User: The target is a DUF1292 domain-containing protein from Clostridiaceae, and the binder is an antibody Fv. Residues are numbered sequentially along each chain.
Target sequence: MKDKIYSFRNENGDLLSYIVKEQLSVNSNDYIIMTPEKNKSKIEVYKYNYDEDNEALELVDDEKTIKMLKTISKVM
Starting VH and VL: VH: EVQLVESGGGLVQPGGSLRLSCVASGLTFDDDLVSWVRQAPGKGLEWVSAIDGYTGSTYYSDSVKGRFTISRDSSMNTLYLQMDSLRVEDTAVYFCARHGGYETDDTYEIERYLDYWGQGTLVTVSS VL: QSVVTQPPSVSAAPGQKVTISCSGGSFGSSSGFVSWYQQLPGTAPKLLIYDNSKRASGIPDRFSGSKSGTSATLDITGLQTGDEADYYCGTFLIFRKRMVFGGGTKLTVL

Predicted starting complex, target first:
């Protein structure tokens, strides 16, 4: 089965591509666990926000949230 | 070459049902994200529904959720839109369209634009 | 609201340049890729521009697209009478798996 890629442009216009590993819903929050395509050893967690046809990803670096997600995730 | 052909449009009364079909060649619905997009007479384009060929997941606009059902038949390479509880405001030309993107042997990203469109089938909901 | 907005109409003479604008809050997000579609009278839409500025196969270079922040533009130079059509911008919401289209711009070539 092929890996799902999500691509984004940062503030500088750079194209950043990620391999999607897992999507989780916890306590009414949606999280996406991804690895950079260029650095597959790095696991990053993003919080998905959606409001009025506007979607955004916010990097999660909060240690408490990451520890909680590790107890649930199949890939972390 | 990718080709999409819609059929099944017609005249129906409010509250009625209709099933649209989209037959594909040059792609399989197992490998693509495919959408229905509609256009009311004299109006703009409105996305209606999509099915992800890789996951089988289905998605609906709020205006049709609970009334329309998208599905596929891989043996016939055909996409369907079952439309129930039709309203006058559902009157439109309905297009089948494929999402384009990038695909390798190992990865895929196919969700950014609609690169192939059928010619559409007209649905008229009128008393 | 999160509406993708286009002017309802634009016009110009043959040989001239026209710019069609498109704005939306989702264009400013990290996933905001804009595409443009041409719909000639009585026909299905056709892809012109994808990923903000890339031309679809067979589209002449007098069509160009750009995006900055929450705004995108389609430029058409050397206007021809055959360019008379409706033009739509659109963006795809990656996680909602839905297209959002602008209201469309009618181009008249006079």
């Amino acid at each position: 089965m092929k890996d799902k890629i999500y691509s984004f442009r940062n503030e500088n216009g750079d194209l950043l591509s990620y391999i999607v590993k897992e999507q989780l819903s916890v306590n009414s929050n949606d999280y996406i666990i991804m690895t950079p395509e260029k650095n597959k050893s790095k696991i990053e967690v993003y919080k998905y926000n959606y409001d009025e046809d506007n979607e955004a990803l916010e990097l999660v670096d909060d240690e408490k949230t990451i520890k909680m997600l590790k107890t649930i995730s199949k890939v972390m | 070459e990718v080709q999409l052909v819609e059929s099944g449009g017609g005249l129906v009364q409010p509250g009625g049902s209709l099933r649209l079909s989209c037959v594909a060649s040059g792609l399989t619905f197992d490998d693509d994200l495919v959408s229905w997009v509609r256009q009311a007479p004299g109006k703009g384009l409105e996305w209606v529904s999509a099915i992800d060929g890789y996951t089988g997941s289905t998605y609906y606009s709020d205006s049709v959720k609970g009334r329309f059902t998208i599905s596929r038949d891989s043996s016939m390479n055909t996409l369907y839109l079952q439309m129930d509880s039709l309203r006058v405001e559902d009157t439109a030309v309905y297009f089948c369209a494929r999402h384009g993107g990038y695909e390798t042997d190992d990865t895929y990203e196919i969700e950014r634009y609609l690169d192939y469109w059928g010619q559409g089938t007209l649905v008229t909901v009128s008393s | 609201q999160s509406v993708v907005t286009q002017p309802p109409s634009v016009s110009a003479a043959p040989g001239q340049k026209v710019t069609i604008s498109c704005s939306g809050g989702s264009f400013g997000s990290s996933s905001g890729f804009v595409s443009w579609y041409q719909q000639l009278p009585g026909t299905a839409p056709k892809l012109l521009i994808y990923d903000n500025s890339k031309r679809a196969s067979g589209i002449p270079d007098r069509f160009s697209g750009s995006k900055s922040g929450t705004s995108a533009t389609l430029d058409i130079t050397g206007l021809q009478t055959g360019d008379e059509a409706d033009y739509y911008c659109g963006t795809f919401l990656i996680f909602r798996k839905r297209m959002v289209f602008g209201g469309g711009t009618k181009l008249t070539v006079l």
The structures here are computed models, and the binding calls come from scoring those interfaces, so nothing has been measured.

Trial 1 joins two mutations, VH T55D + VL I94L. In the starting design, T55 in CDR-H2 has no steady contact with the target. I94 in CDR-L3 lies against target Y6, and its backbone hydrogen-bonds to target E55. How does the pair look for binding?

Expert: Promising: binding is predicted to improve, so both mutations enter the template. VH D55 now forms a salt bridge with target K4. VL L94 keeps Y6 and the backbone hydrogen bond to E55, and also reaches F8. An acid facing a lysine is a plausible source of the gain, but the two changes came together, so neither can be given the credit.

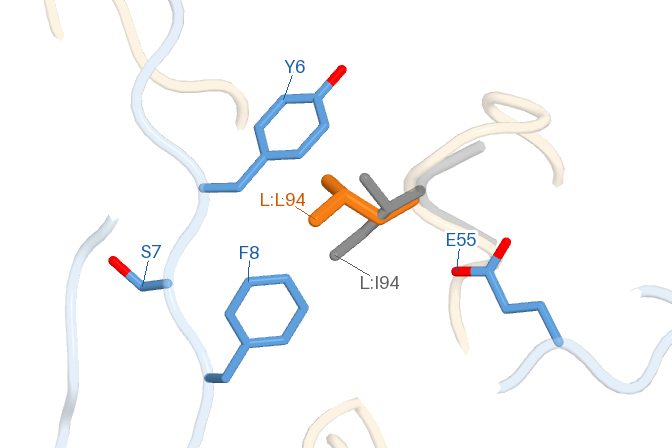
VL I94L beside target residues Y6, S7, F8 and E55, with the old side chain in gray, the new one in orange and the target in blue. Throughout, dashed lines are the polar contacts of just the one model drawn; a bond that most other predictions lack is treated as absent in the text.

User: Trial 2 is VH T107I + VL R98H. T107, in CDR-H3, sits against target I5, while R98, in CDR-L3, holds a salt bridge with target D53. Is this pair likely to make the binder stickier toward the target?

Expert: No, it is predicted to be less sticky, and the template stays as it was. VH I107 still rests on I5. VL H98 has only marginal contact with Y50 and D53, and the salt bridge is gone. Losing that charge pairing may be what hurts, though the trial cannot separate the two mutations.

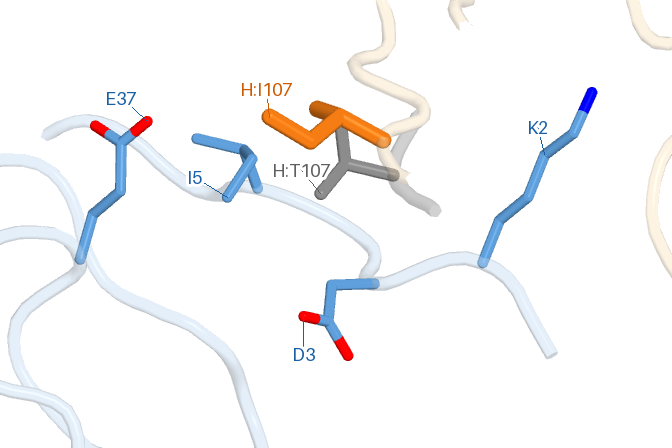
VH T107I beside target residues K2, D3, I5 and E37.

User: Trial 3 is VH E109V + VL F95V. E109, in CDR-H3, touches target I5 and hydrogen-bonds to S7. F95, in CDR-L3, lies among target Y6, F8, I32, Y48 and L57, with a backbone hydrogen bond to E55. Should the pair go into the affinity-maturation round?

Expert: No; it is predicted to undermine binding, and neither mutation is kept. VH V109 still meets I5 but has lost the hydrogen bond to S7. VL V95 keeps its backbone bond to E55 and touches Y6, I32, Y48 and E55, but no longer F8 or L57. Valine is smaller than phenylalanine and cannot hydrogen-bond through its side chain as glutamate can, so either change could contribute; their shares are unknown.

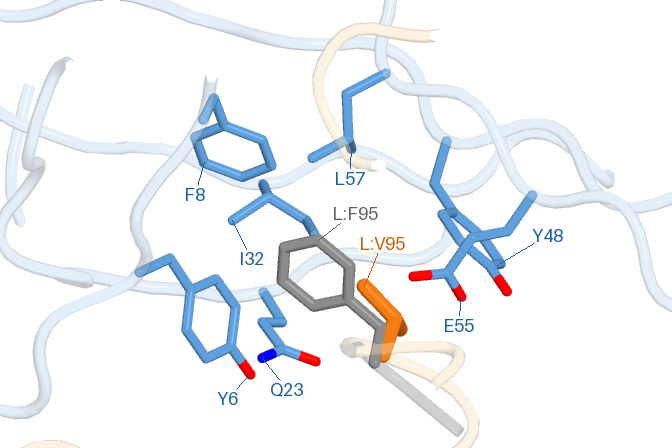
VL F95V beside target residues Y6, F8, Q23, I32, Y48, E55 and L57.

User: Trial 4 is VH T107S alone. T107 again starts out against target I5. Tell me whether this variant gains or loses affinity for the target.

Expert: Neither; predicted affinity is about the same, and the template keeps T107. S107 stays on I5 and also touches D3. Serine is small and polar like threonine, which probably explains why so little changes.

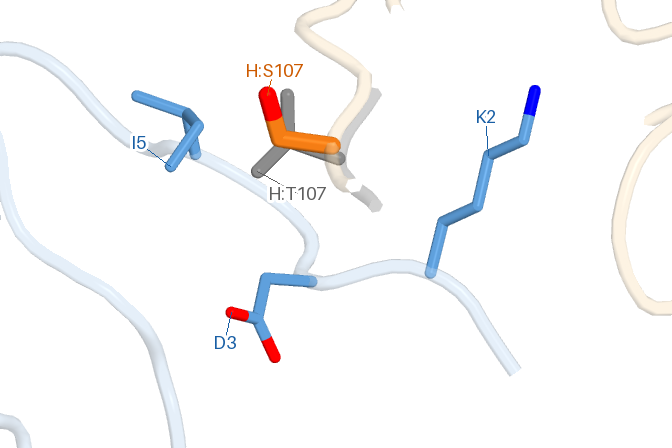
VH T107S beside target residues K2, D3 and I5.

User: Trial 5 is VH D31Y. D31, in CDR-H1, makes no steady contact with the target. Should I prioritize this mutation when choosing which binders to make?

Expert: Yes, prioritize it; predicted binding rises, and Y31 joins the template. The new tyrosine lies against target K2, where the aspartate reached nothing. A broad aromatic ring can cover the long side chain of a lysine, which likely accounts for the gain. It comes even though VL K97 now sits close to target K4, a pairing of like charges.

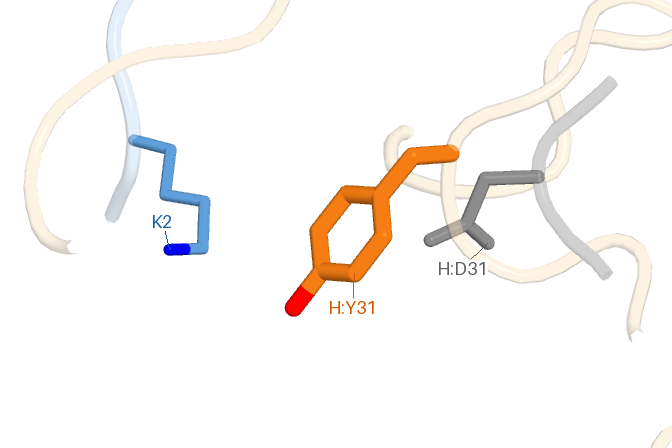
VH D31Y beside target residue K2.

User: Trial 6 is VH D52S. D52, in CDR-H2, forms a salt bridge with target K4, as its neighbour D55 does. Does the mutation favour binding or disfavour it?

Expert: It disfavours binding, and by a large predicted margin, so D52 stays. S52 has no steady contact with the target, and the salt bridge from D55 to K4 disappears as well. VH E103 and T107 pick up some new contacts, including K2 and D3, but these evidently don't compensate. The likeliest reason is that K4 is left without an acidic partner from CDR-H2.

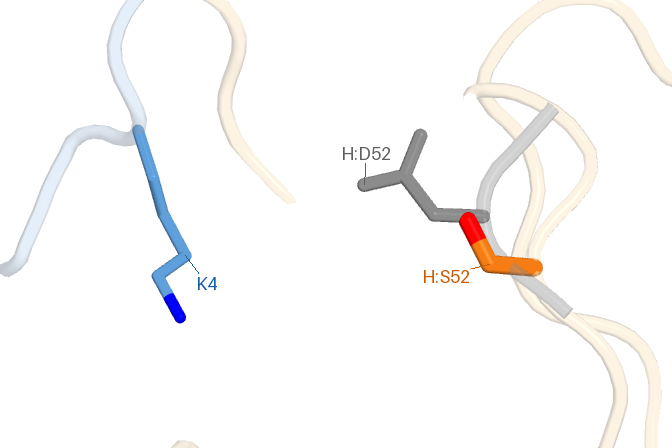
VH D52S beside target residue K4.

User: Trial 7 is VL S31L. S31, in CDR-L1, only grazes target F8 and E55. How does this one look for binding?

Expert: Promising: predicted binding improves, and L31 enters the template. The leucine settles against target F8, E55, A56 and L57. Elsewhere, VL D51 gives up a salt bridge with target R9, and VL L94 and F95 move off F8, while F95 gains M34 and K97 gains Y6. The added greasy surface against F8, A56 and L57 probably outweighs those losses.

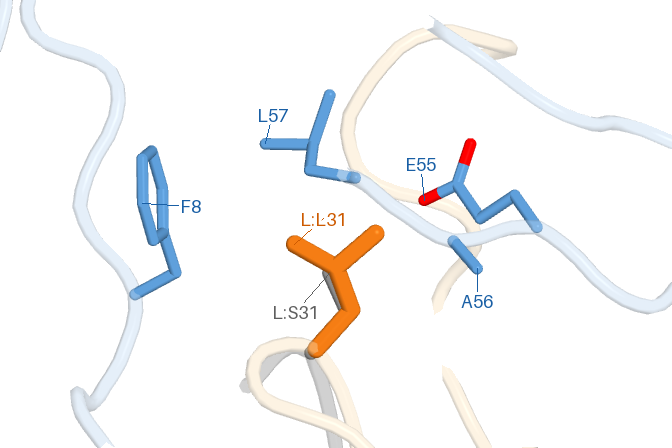
VL S31L beside target residues F8, E55, A56 and L57.

User: Trial 8 is VH Y59M. Y59, in CDR-H2, has only a passing contact with target K4. Is the mutation likely to make the binder stickier?

Expert: No, it is predicted to be less sticky, and Y59 is retained. M59 has no steady contact with the target. Over in VL, F95 loses M34 and K97 loses Y6, while S29 gains a hydrogen bond to the backbone of E55. The old contact was so slight that the local picture doesn't really explain the drop.

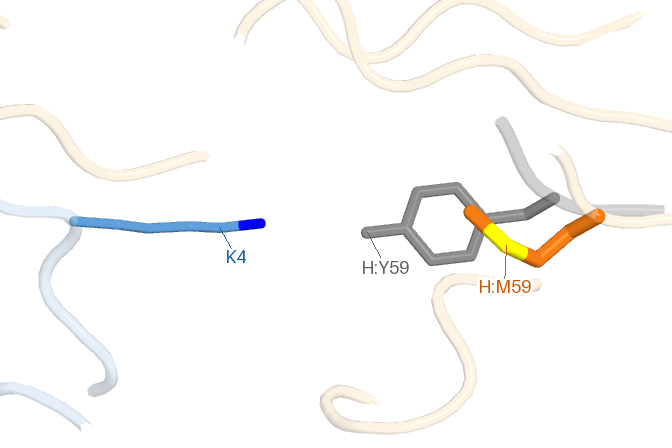
VH Y59M beside target residue K4.

User: Trial 9 is VH T107S once more, this time on the template that carries VH Y31 and VL L31. T107 still lies against target I5. Should it go into the affinity-maturation round?

Expert: Optional; binding seems unaffected in the prediction, and the template keeps T107. As before, S107 holds I5 and adds D3. The same result on two templates suggests that this spot tolerates either small polar residue.

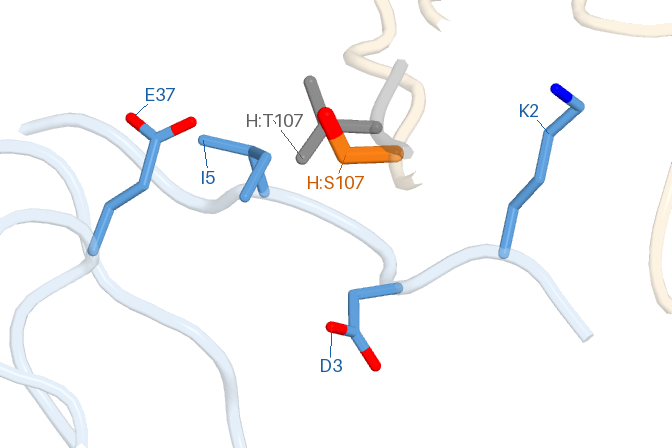
VH T107S, on the later template, beside target residues K2, D3, I5 and E37.

User: Trial 10 is VL R96P. R96, in CDR-L3, hydrogen-bonds to target Y48 and lies against Y50. Does this variant gain or lose affinity for the target?

Expert: It loses affinity, with a large predicted drop, so R96 stays. P96 has no steady contact with the target. The damage extends to VH: Y54 leaves K2, D55 loses its salt bridge with K4, and D105 loses its backbone hydrogen bond to K2. Proline has neither the reach nor the polar side chain to replace what arginine does at the two tyrosines, which likely starts the trouble.

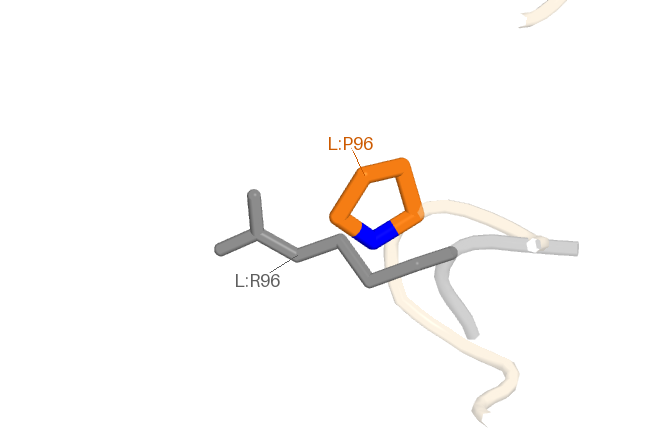
VL R96P, with the old binder laid onto the new pose and no target residue close enough to be drawn.

User: Trial 11 is VL F92V + VL K97R, both in CDR-L3. F92 barely meets target E55, and K97 lies against target Y6. Should I prioritize this pair?

Expert: No, deprioritize it; predicted binding falls sharply, and both original residues remain. V92 has the same marginal contact with E55. R97 hydrogen-bonds to Y6 but comes close to K4, another positive charge. VH Y54 and D105 lose their contacts with K2, and VL F95 loses M34. Repulsion between R97 and K4 may contribute, but the trial cannot say which mutation matters more.

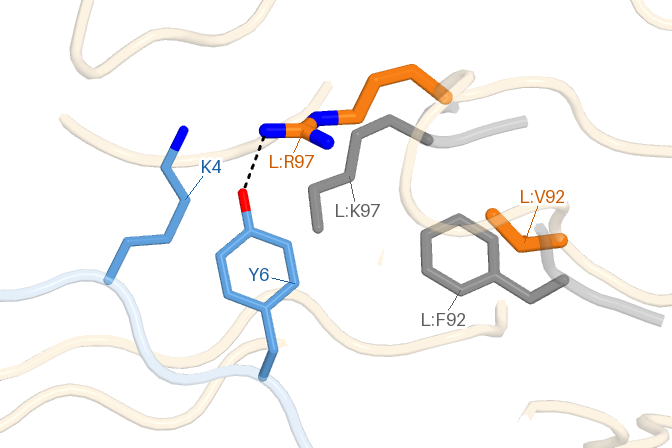
VL F92V + K97R beside target residues K4 and Y6.

User: Trial 12 is VL L94R. L94 lies against target Y6, with its backbone hydrogen-bonded to E55. Does the mutation favour binding or disfavour it?

Expert: It disfavours binding strongly in the prediction, so L94 stays. R94 keeps the backbone bond to E55, touches F8, and its side chain hydrogen-bonds to the backbone of S7. Contact with Y6 is lost, both here and from K97, and F95 loses M34. A likely reason is that a charged side chain is a poor substitute for a greasy one beside Y6, even with a new hydrogen bond.

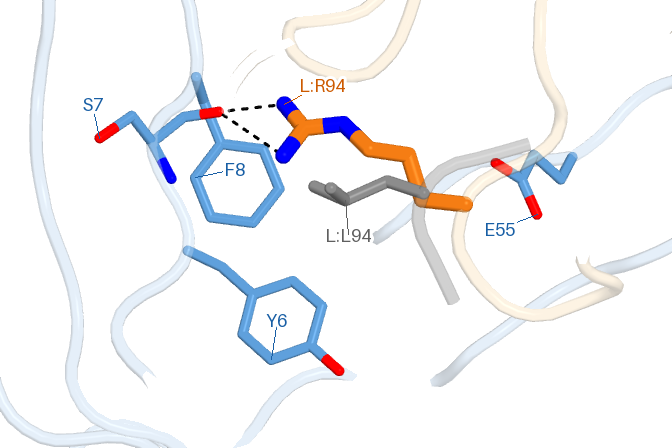
VL L94R beside target residues Y6, S7, F8 and E55.

User: Trial 13 is VL F95W. F95 now touches target Y6, I32, M34, Y48 and L57, and its backbone hydrogen-bonds to E55. How does tryptophan look for binding?

Expert: Poor; predicted binding deteriorates by a large margin, and F95 stays. W95 keeps Y6, I32, Y48 and the backbone bond, and gains Q23, but M34 and L57 drop away. The bulkier ring probably fits this greasy patch less well than phenylalanine does.

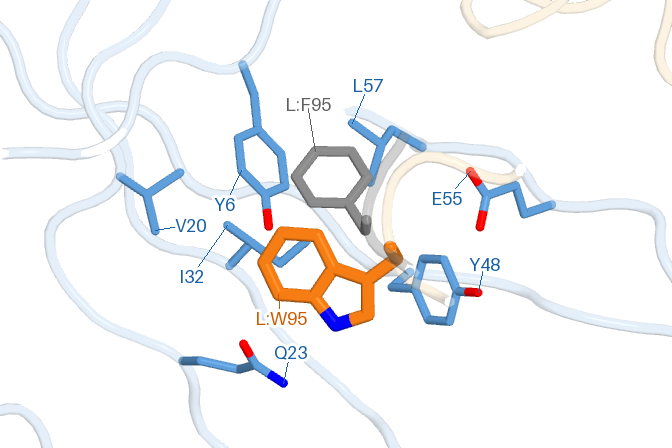
VL F95W beside target residues Y6, V20, Q23, I32, Y48, E55 and L57.

User: Trial 14 is VH Y108D. Y108, in CDR-H3, lies against target D3 and K4 and shares backbone-to-backbone hydrogen bonds with D3 and I5. Is aspartate likely to make the binder stickier?

Expert: No, it is predicted to be far less sticky, and Y108 is kept. D108 forms a salt bridge with K2, but the backbone bonds to D3 and I5 are gone. VH Y31 and Y54 both leave K2, and D55 loses its salt bridge with K4. One new charge pair apparently cannot replace the tyrosine's broad contact and the bonds lost with it.

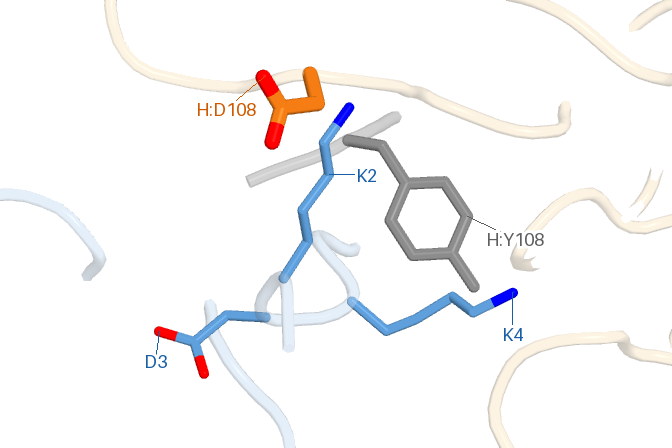
VH Y108D beside target residues K2, D3 and K4.

User: Trial 15 is VL F33L. F33, in CDR-L1, touches target F8, R9 and L15. Should this mutation go into the affinity-maturation round?

Expert: Optional; predicted binding is about unchanged, and the template keeps F33. L33 has no steady contact with the target, and VL S30 loses its backbone bond with R9. VH E109 does gain a hydrogen bond to the backbone of S7. On contacts alone one might expect a loss, so the neutral result isn't fully explained.

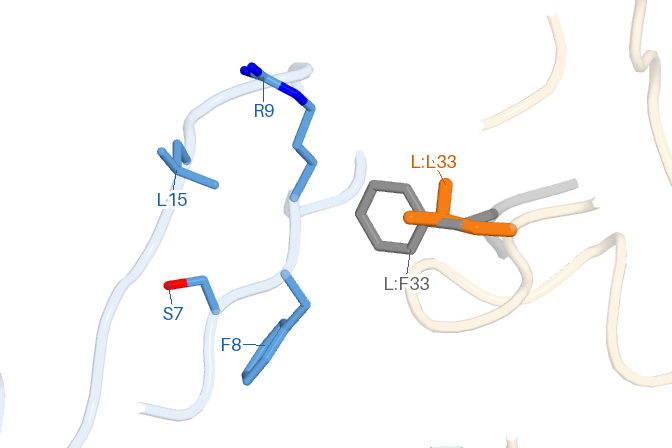
VL F33L beside target residues S7, F8, R9 and L15.

User: Trial 16 is VL L93N. L93, in CDR-L3, lies against target D53 and E55. Does the variant gain or lose affinity?

Expert: It is predicted to lose affinity, so L93 stays. N93 still touches E55, and its side chain hydrogen-bonds to the backbone of D53. Meanwhile F95 loses M34 and K97 loses Y6. The polar amide seems a weaker fit here than leucine's greasy bulk, despite the new bond.

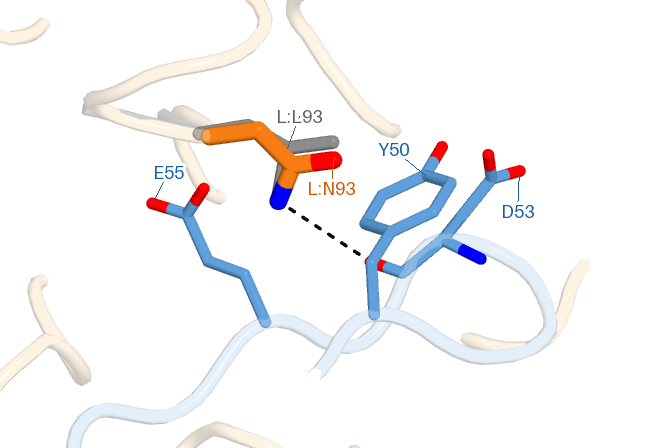
VL L93N beside target residues Y50, D53 and E55.

User: Which design comes out best overall, then?

Expert: The template from trial 7, carrying VH D31Y + T55D and VL S31L + I94L. It is predicted to bind far better than the starting design.
Final VH and VL: VH: EVQLVESGGGLVQPGGSLRLSCVASGLTFDYDLVSWVRQAPGKGLEWVSAIDGYDGSTYYSDSVKGRFTISRDSSMNTLYLQMDSLRVEDTAVYFCARHGGYETDDTYEIERYLDYWGQGTLVTVSS VL: QSVVTQPPSVSAAPGQKVTISCSGGSFGSSLGFVSWYQQLPGTAPKLLIYDNSKRASGIPDRFSGSKSGTSATLDITGLQTGDEADYYCGTFLLFRKRMVFGGGTKLTVL

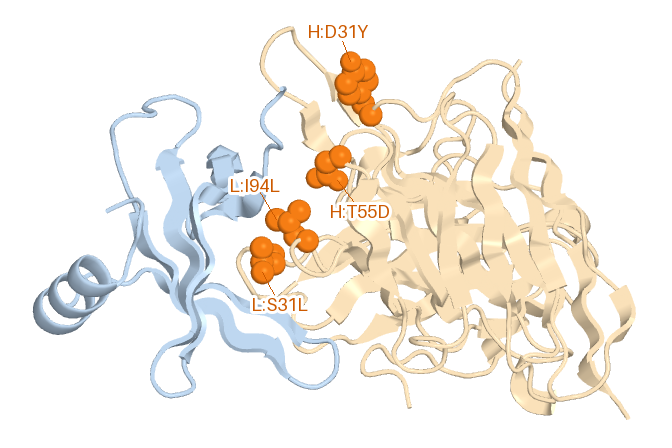
The whole final complex, with the target in pale blue, the binder in pale orange and the side chains that differ from the start as orange spheres.

User: What does this target want from a binder?

Expert: The predictions favour two complementary surfaces. VH handles the target's lysine-bearing start, K2 and K4. Acids suit K4: keep D52, whose loss is very costly, and D55, though D55 was only tested alongside I94L. Tyrosine at 31 suits K2, and Y108 should stay, since aspartate there costs much more than its salt bridge returns. Position 107 accepts threonine or serine; isoleucine was only tried beside another change.

VL covers the greasy patch around Y6, F8, I32, M34, Y48 and L57. Phenylalanine at 95 looks best: tryptophan is much worse, and valine did poorly in a joint trial. Leucine suits 31, 93 and 94, where the polar or charged alternatives tested all score lower. Keep R96 for Y48 and Y50. F33 looks more replaceable, at least by leucine.

Avoid proline at VL 96 and arginine at VL 94, and be wary of more positive charge near K4. R98 pairs with D53 and is worth keeping, though its value was never isolated. Finally, a new hydrogen bond or salt bridge is no guarantee: several variants gained one and were still predicted to bind less well.